Designing a nanobody against a bacterial Rieske domain-containing protein

The target, a bacterial Rieske domain-containing protein or one domain of it: MTPPPRRWARITDSVADILRRGAWYPIVEDTSNGHIVVDVRTGERVRLSLSDVSVRQQPPDQWSVVTRTGVLRPTLGGKQGSTVVTTYGVCPHCHERQEFDGKPARLKCPCCGRESAVDWSQTC

The starting nanobody: QVQLVESGGGLVQPGGSLRLSCAASGRFFGYIDYNWVRQPPGKGLEWVSGISKDGSSTTYADSVEGRFTIIRDNDKKMVYLQMTSLKTEDTAVYYCARTEPGTNLVLYEGQGTQVTVSS

Here is the predicted structure of the unmutated complex.
Amino acid sequence: MTPPPRRWARITDSVADILRRGAWYPIVEDTSNGHIVVDVRTGERVRLSLSDVSVRQQPPDQWSVVTRTGVLRPTLGGKQGSTVVTTYGVCPHCHERQEFDGKPARLKCPCCGRESAVDWSQTC
Amino acid sequence: QVQLVESGGGLVQPGGSLRLSCAASGRFFGYIDYNWVRQPPGKGLEWVSGISKDGSSTTYADSVEGRFTIIRDNDKKMVYLQMTSLKTEDTAVYYCARTEPGTNLVLYEGQGTQVTVSS
């Protein structure tokens, strides 16, 4: 039986399709040069700089709250030429994104079915 | 960190052409969809064009379709906007932007490049 990962990393900036902002990934290797290796749930491993992540020593158990400011592309009916602030949750278990209705304290993931608290104290 | 540096803007007459360049850095370039957005004088930002990470899909705002072409060169980590048949309403600061993965949101981070179309 493999011991569970002891540390977890959350991306503080979106850098690729395979790494979701706000998602927690288990750290499987720690190097002495300011980098870590995380395990993406497809078995793919990615090396990251510690400056790009938040780190914690407990398994993730709360939705991350992600807020981004940008421009919406018109193909989803968003307003052309508008700067928008978008706020969404990222499931701690399966990384599913979910738009919020209001500011819920807890949210059931429509993908994995698990209910978890929402971490409004640390948006990312 | 990801940095996007736009260049190639300038003053051009209506009907003219320009090619904008976006130099990207970072090892994740090939995993990112890229876009151009623009801000006309005194107006909000508007989306102009997008290209998928493998270059297989390109999209354009109605106002530029047929006149602008988005191109990427994954080896050089470059994104381009080839503009032809320029109109005065194309006057704007143009920004290179990356797509927030899994969303329709595009994020710009550079200072942009000014395009002025005037007689």

The site spans target strands around residues 46–48, 68–71, 84–88 and 97–98, plus neighbouring loops, including 13–19. The nanobody meets it with CDR1, CDR3 and framework residues 45–47. Numbering is sequential along each chain. All structures and outcomes here are computed, not measured, from predictions assessed at the interface. Each mutant is compared with the parent sequence, the best design so far.

We begin with E100D. In CDR3, E100 forms a salt bridge with target R68 and hydrogen bonds with target S14 and Y88. The mutant ranks about level with the parent sequence and is not kept. The shorter aspartate loses target Y88 but still reaches S14 and R68, which may be why little changes.

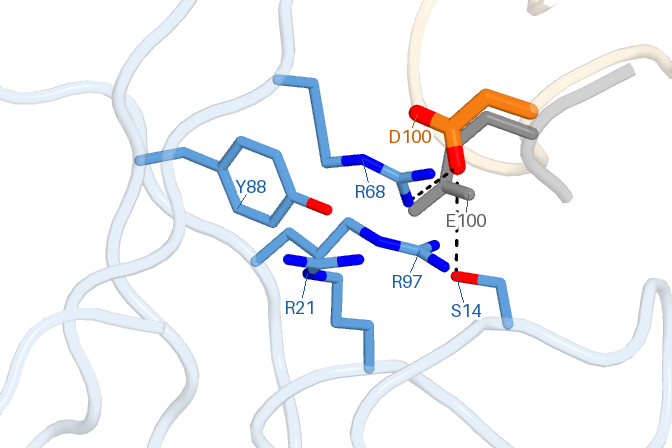
E100D, with the old side chain gray, the new one orange, and target S14, R68 and Y88 among the blue residues. These views use one predicted model apiece and draw its polar contacts as dashes; some don't hold up in repeat predictions, and the text doesn't count them.

Next is N104E+V106W. N104 hydrogen bonds with target R73 and T75 and touches L76, while V106 pairs backbones with target V71 and lies against R73. By the model, this mutant is less likely to bind. It cannot be placed reliably on the target, so there are no new contacts to explain the loss or single out either mutation.

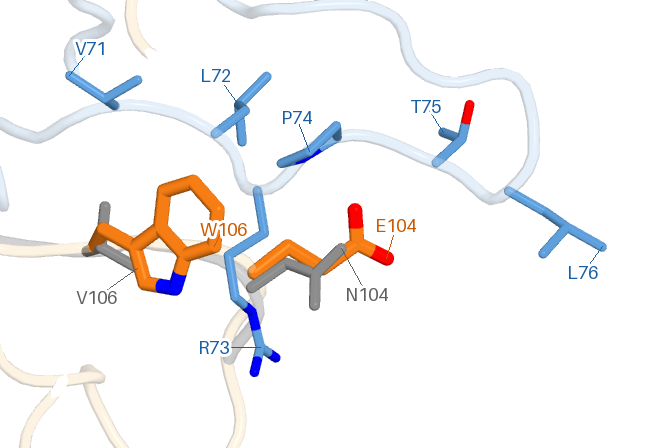
N104E+V106W beside target V71, R73, T75 and L76.

P101V+L107Y replaces a proline resting against target S14, A16 and D17, and a leucine lying along target R68. The ranking hardly moves, and the parent sequence stays. Both new residues keep the same partners, suggesting that either position can accommodate another largely hydrophobic side chain.

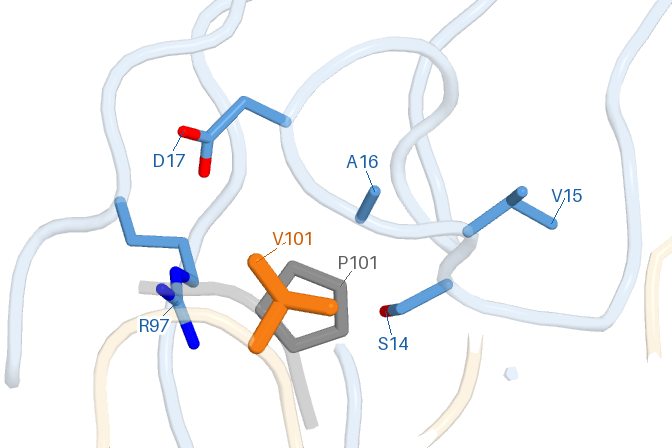
P101V with target S14, A16, D17 and R97.

E100Q removes the charge from the glutamate that pairs with target R68. The mutant is about as likely to bind, by the model, and is set aside. Glutamine hydrogen bonds with target R68 and Y88 and touches R97, perhaps making up for the missing salt bridge.

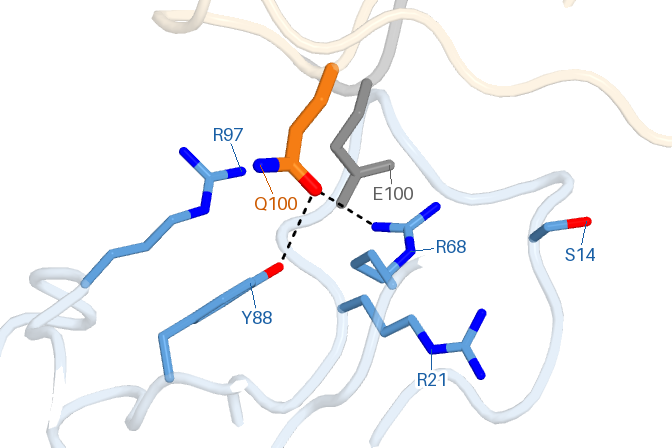
E100Q with target R68, Y88 and R97.

G30S alters a CDR1 glycine that has no consistent contact with the target. It ranks much like the parent sequence, which remains in place. Serine finds no lasting partner either, as expected for a position outside the interface.

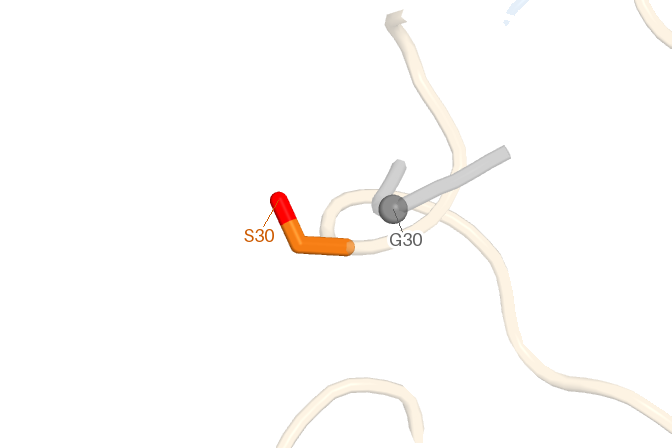
G30S, with no target residue near enough to be drawn.

In R27Q+L107S, the original arginine hydrogen bonds to the backbone of target R47, and the leucine leans on target R68. This mutant ranks better and becomes the parent sequence. Q27 keeps the bond to target R47, adds one to the S49 backbone and touches L48. S107 hydrogen bonds with target R68, offering its guanidinium a polar partner that leucine cannot. Either mutation could account for the gain.

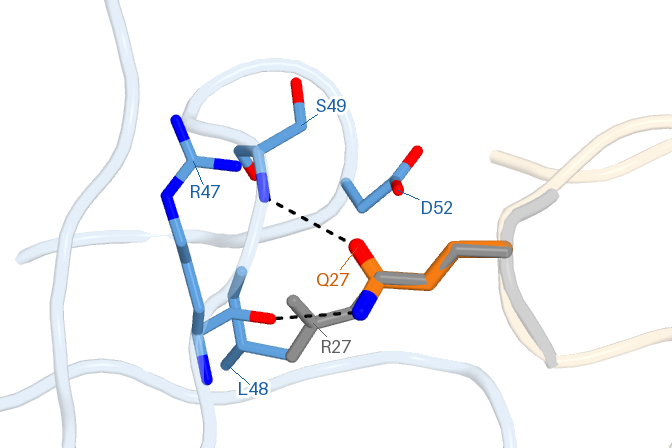
R27Q near target R47, L48 and S49, with the old binder laid onto the new pose.

E100D+S107E changes two partners of target R68, the salt-bridging glutamate and the hydrogen-bonding serine. The model makes this mutant more likely to bind, and both mutations carry forward. E107 now forms the salt bridge, D100 only grazes the target, and binder T103 gains contact with target R68 and T86. An acid at 107 plausibly suits the arginine well. E100D alone made little difference earlier, but it may contribute in this combination.

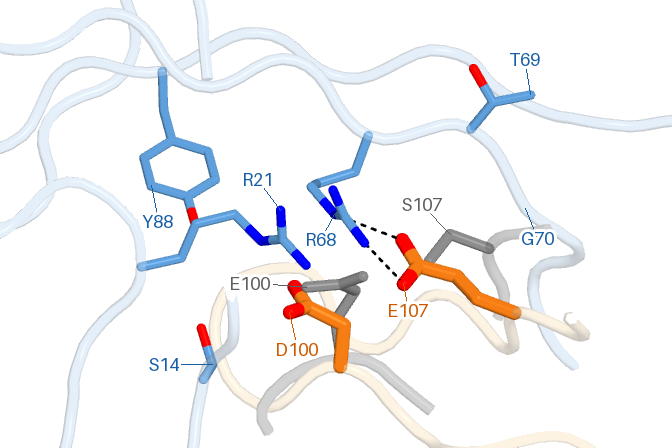
E100D+S107E around target R68, with S14, G70 and Y88.

Then comes R98Q+L105Y. R98 makes a salt bridge with target D13 and a hydrogen bond to the S14 backbone, while L105 nestles among target R68, T69, G70, L72 and V84. The mutant ranks far worse. The pose shifts, Q98 merely brushes target V15, and Y105 retains only target L72. Losing the charge pair, fitting a rigid ring into the leucine's place, or both could be responsible.

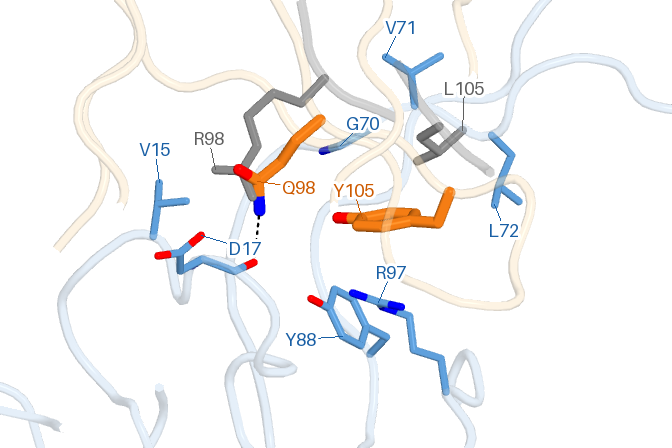
R98Q+L105Y with target V15, G70, V71 and L72.

P101T+N104D replaces the proline against target S14 and A16 and the asparagine against target L76. Binding is far less likely, by the model. T101 makes only glancing contact with target D17, and D104 pairs backbones with target R73. Binder D100 gains a salt bridge to target R68, evidently not enough to compensate. Lost packing at both mutated positions is a plausible cause.

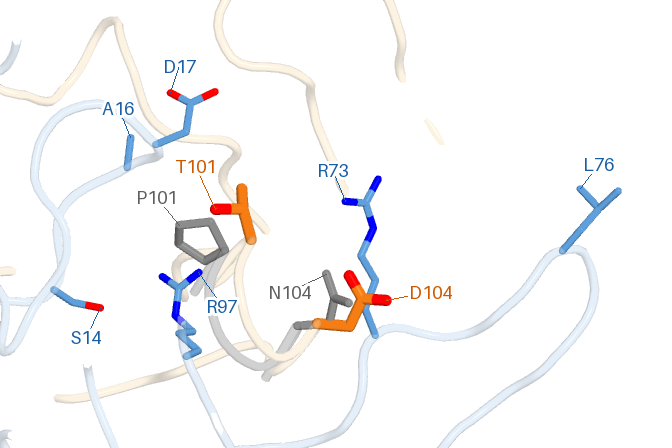
P101T+N104D with target S14, A16, D17, R73 and L76.

In Q27R+V106L, the glutamine starts out bonded to the backbone of target R47, and the valine lies against target V71, backbone to backbone. This mutant ranks worse. Both positions keep those interactions and L106 adds target R73, although binder W47 loses its backbone hydrogen bond to target Q80. The larger leucine might nudge the framework, but the contacts give no clear explanation.

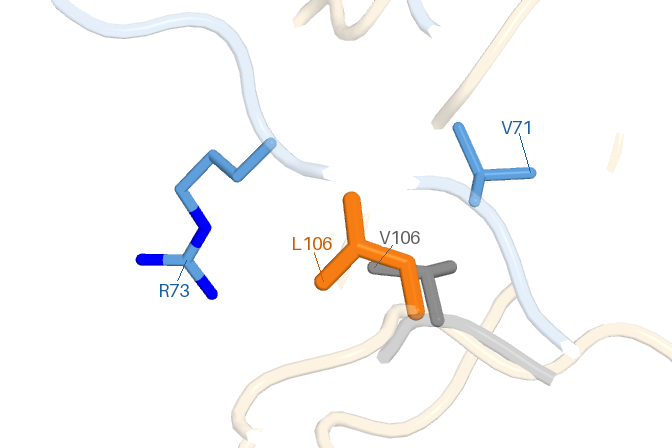
V106L against target V71 and R73.

G102Y puts a ring on a glycine that scarcely reaches target Y88 and R97. The mutant ranks better and is the new parent sequence. Y102 lies against both residues, and binder D100 recovers its salt bridge with target R68. Here the credit belongs to a single mutation, probably because tyrosine covers an aromatic and arginine surface that glycine leaves open.

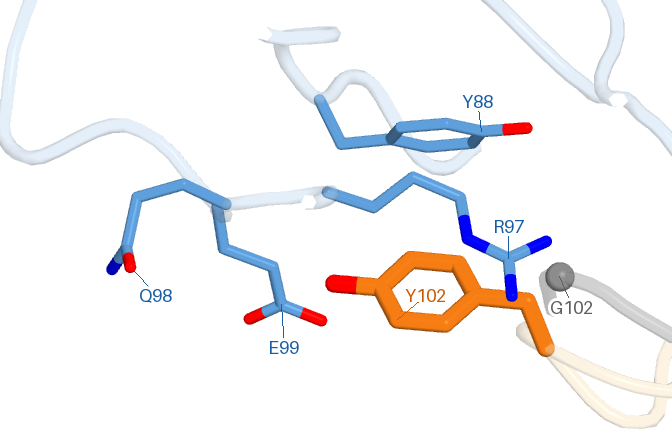
G102Y with target Y88, R97, Q98 and E99.

P101T+L105W changes the proline, now against target A16 and D17, and the leucine seated between the target's 68–72 stretch and V84. By the model, the mutant is far less likely to bind. Yet T101 hydrogen bonds to the backbone of target A16, and W105 keeps most of the leucine's partners while extending to target V85 and T86. Binder T103 loses target T86 and Y88, so the indole may be crowding out a neighbour, though P101T could also be at fault.

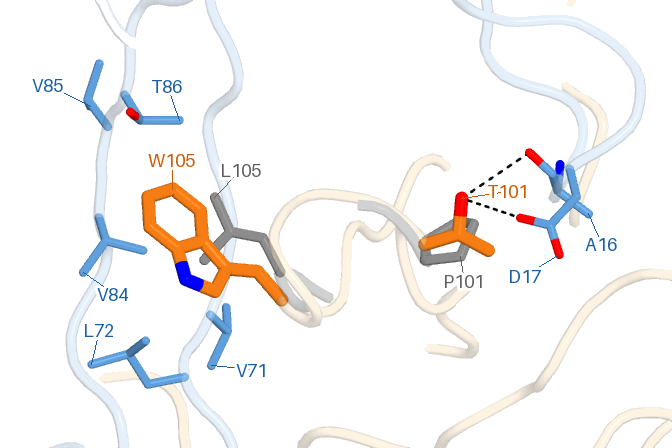
P101T+L105W with target A16, D17, L72, V84 and T86.

Q27R alone replaces the glutamine bonded to the backbone of target R47. The ranking is essentially unchanged, so Q27 stays. Arginine only skims target V46 and R47, suggesting that this bond matters little. Although the backgrounds differ, this points toward V106L as the liability in Q27R+V106L, and toward L107S as the useful half of R27Q+L107S.

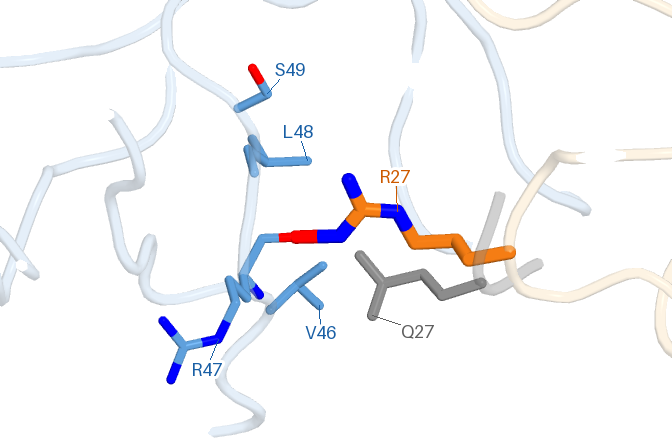
Q27R beside target V46, R47, L48 and S49.

F28V+N35S shrinks a phenylalanine set among target V15, I18, L19 and V46, and an asparagine in faint contact with target R73. It ranks worse than the parent sequence. V28 hardly reaches the hydrophobic patch, and S35 has no regular partner. Losing the ring is the likelier cause, although neither mutation is tested alone.

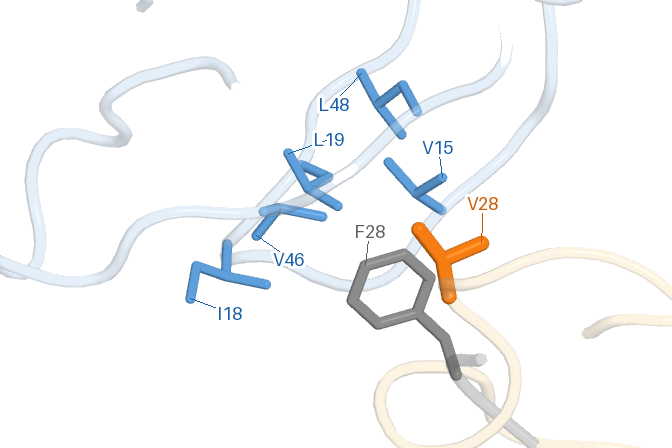
F28V with target V15, I18, L19, V46 and L48.

D100G+P101R replaces the aspartate paired with target R68 and the proline against target A16 and D17. The mutant ranks far worse. No dependable pose emerges, so any reason is conjecture: removing an acid and adding a base near target R68 and R97 may be repulsive, and gaining glycine while losing proline may loosen the loop.

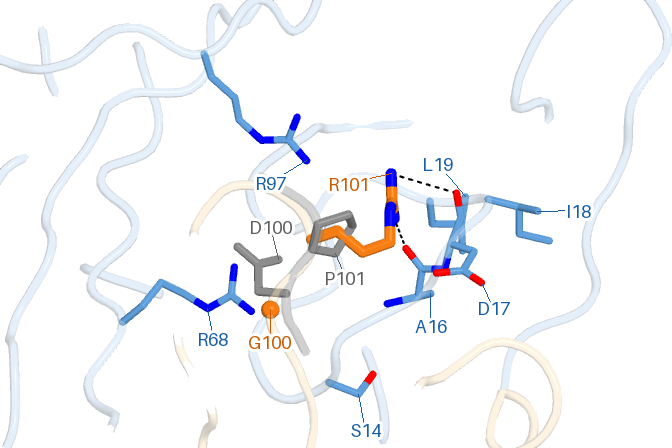
D100G+P101R with target A16, D17, R68 and R97.

The best design is therefore R27Q+E100D+G102Y+L107E, which ranks far better than the start and has a confidently predicted interface.

Its sequence: QVQLVESGGGLVQPGGSLRLSCAASGQFFGYIDYNWVRQPPGKGLEWVSGISKDGSSTTYADSVEGRFTIIRDNDKKMVYLQMTSLKTEDTAVYYCARTDPYTNLVEYEGQGTQVTVSS

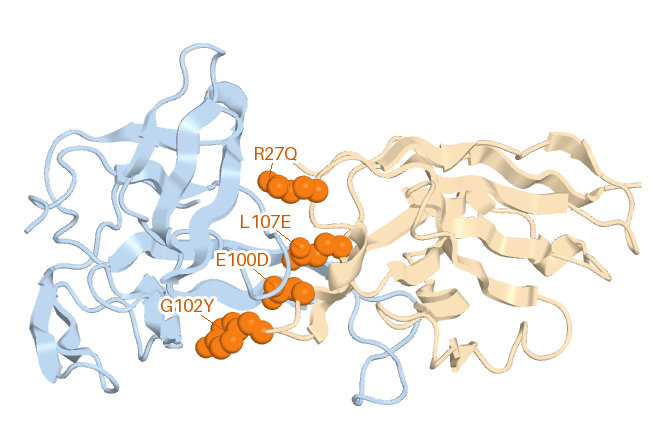
The final complex, with the target pale blue, the binder pale orange and the side chains changed from the start as orange spheres.

The predictions favor a binder whose CDR3 gathers around target R68, with acids at 100 and 107, although glutamine at 100 is tolerated in the starting background. They favor tyrosine at 102 against target Y88 and R97, leucine at 105 beside target L72 and V84, and a compact valine at 106, its backbone paired with target V71. The best design also keeps R98 opposite target D13, proline at 101, a large hydrophobic F28 on the patch around target V15 and V46, and framework L45 and W47 against target V71, R73 and P74. Binder positions 27 and 30 look permissive.

The predictions argue against bulkier residues at 105 or 106, an acid at 104, threonine or arginine at 101, glycine at 100, a neutral residue at 98 and a small one at 28. Each of these cautions comes from paired mutations, so the blame on any single one remains an inference.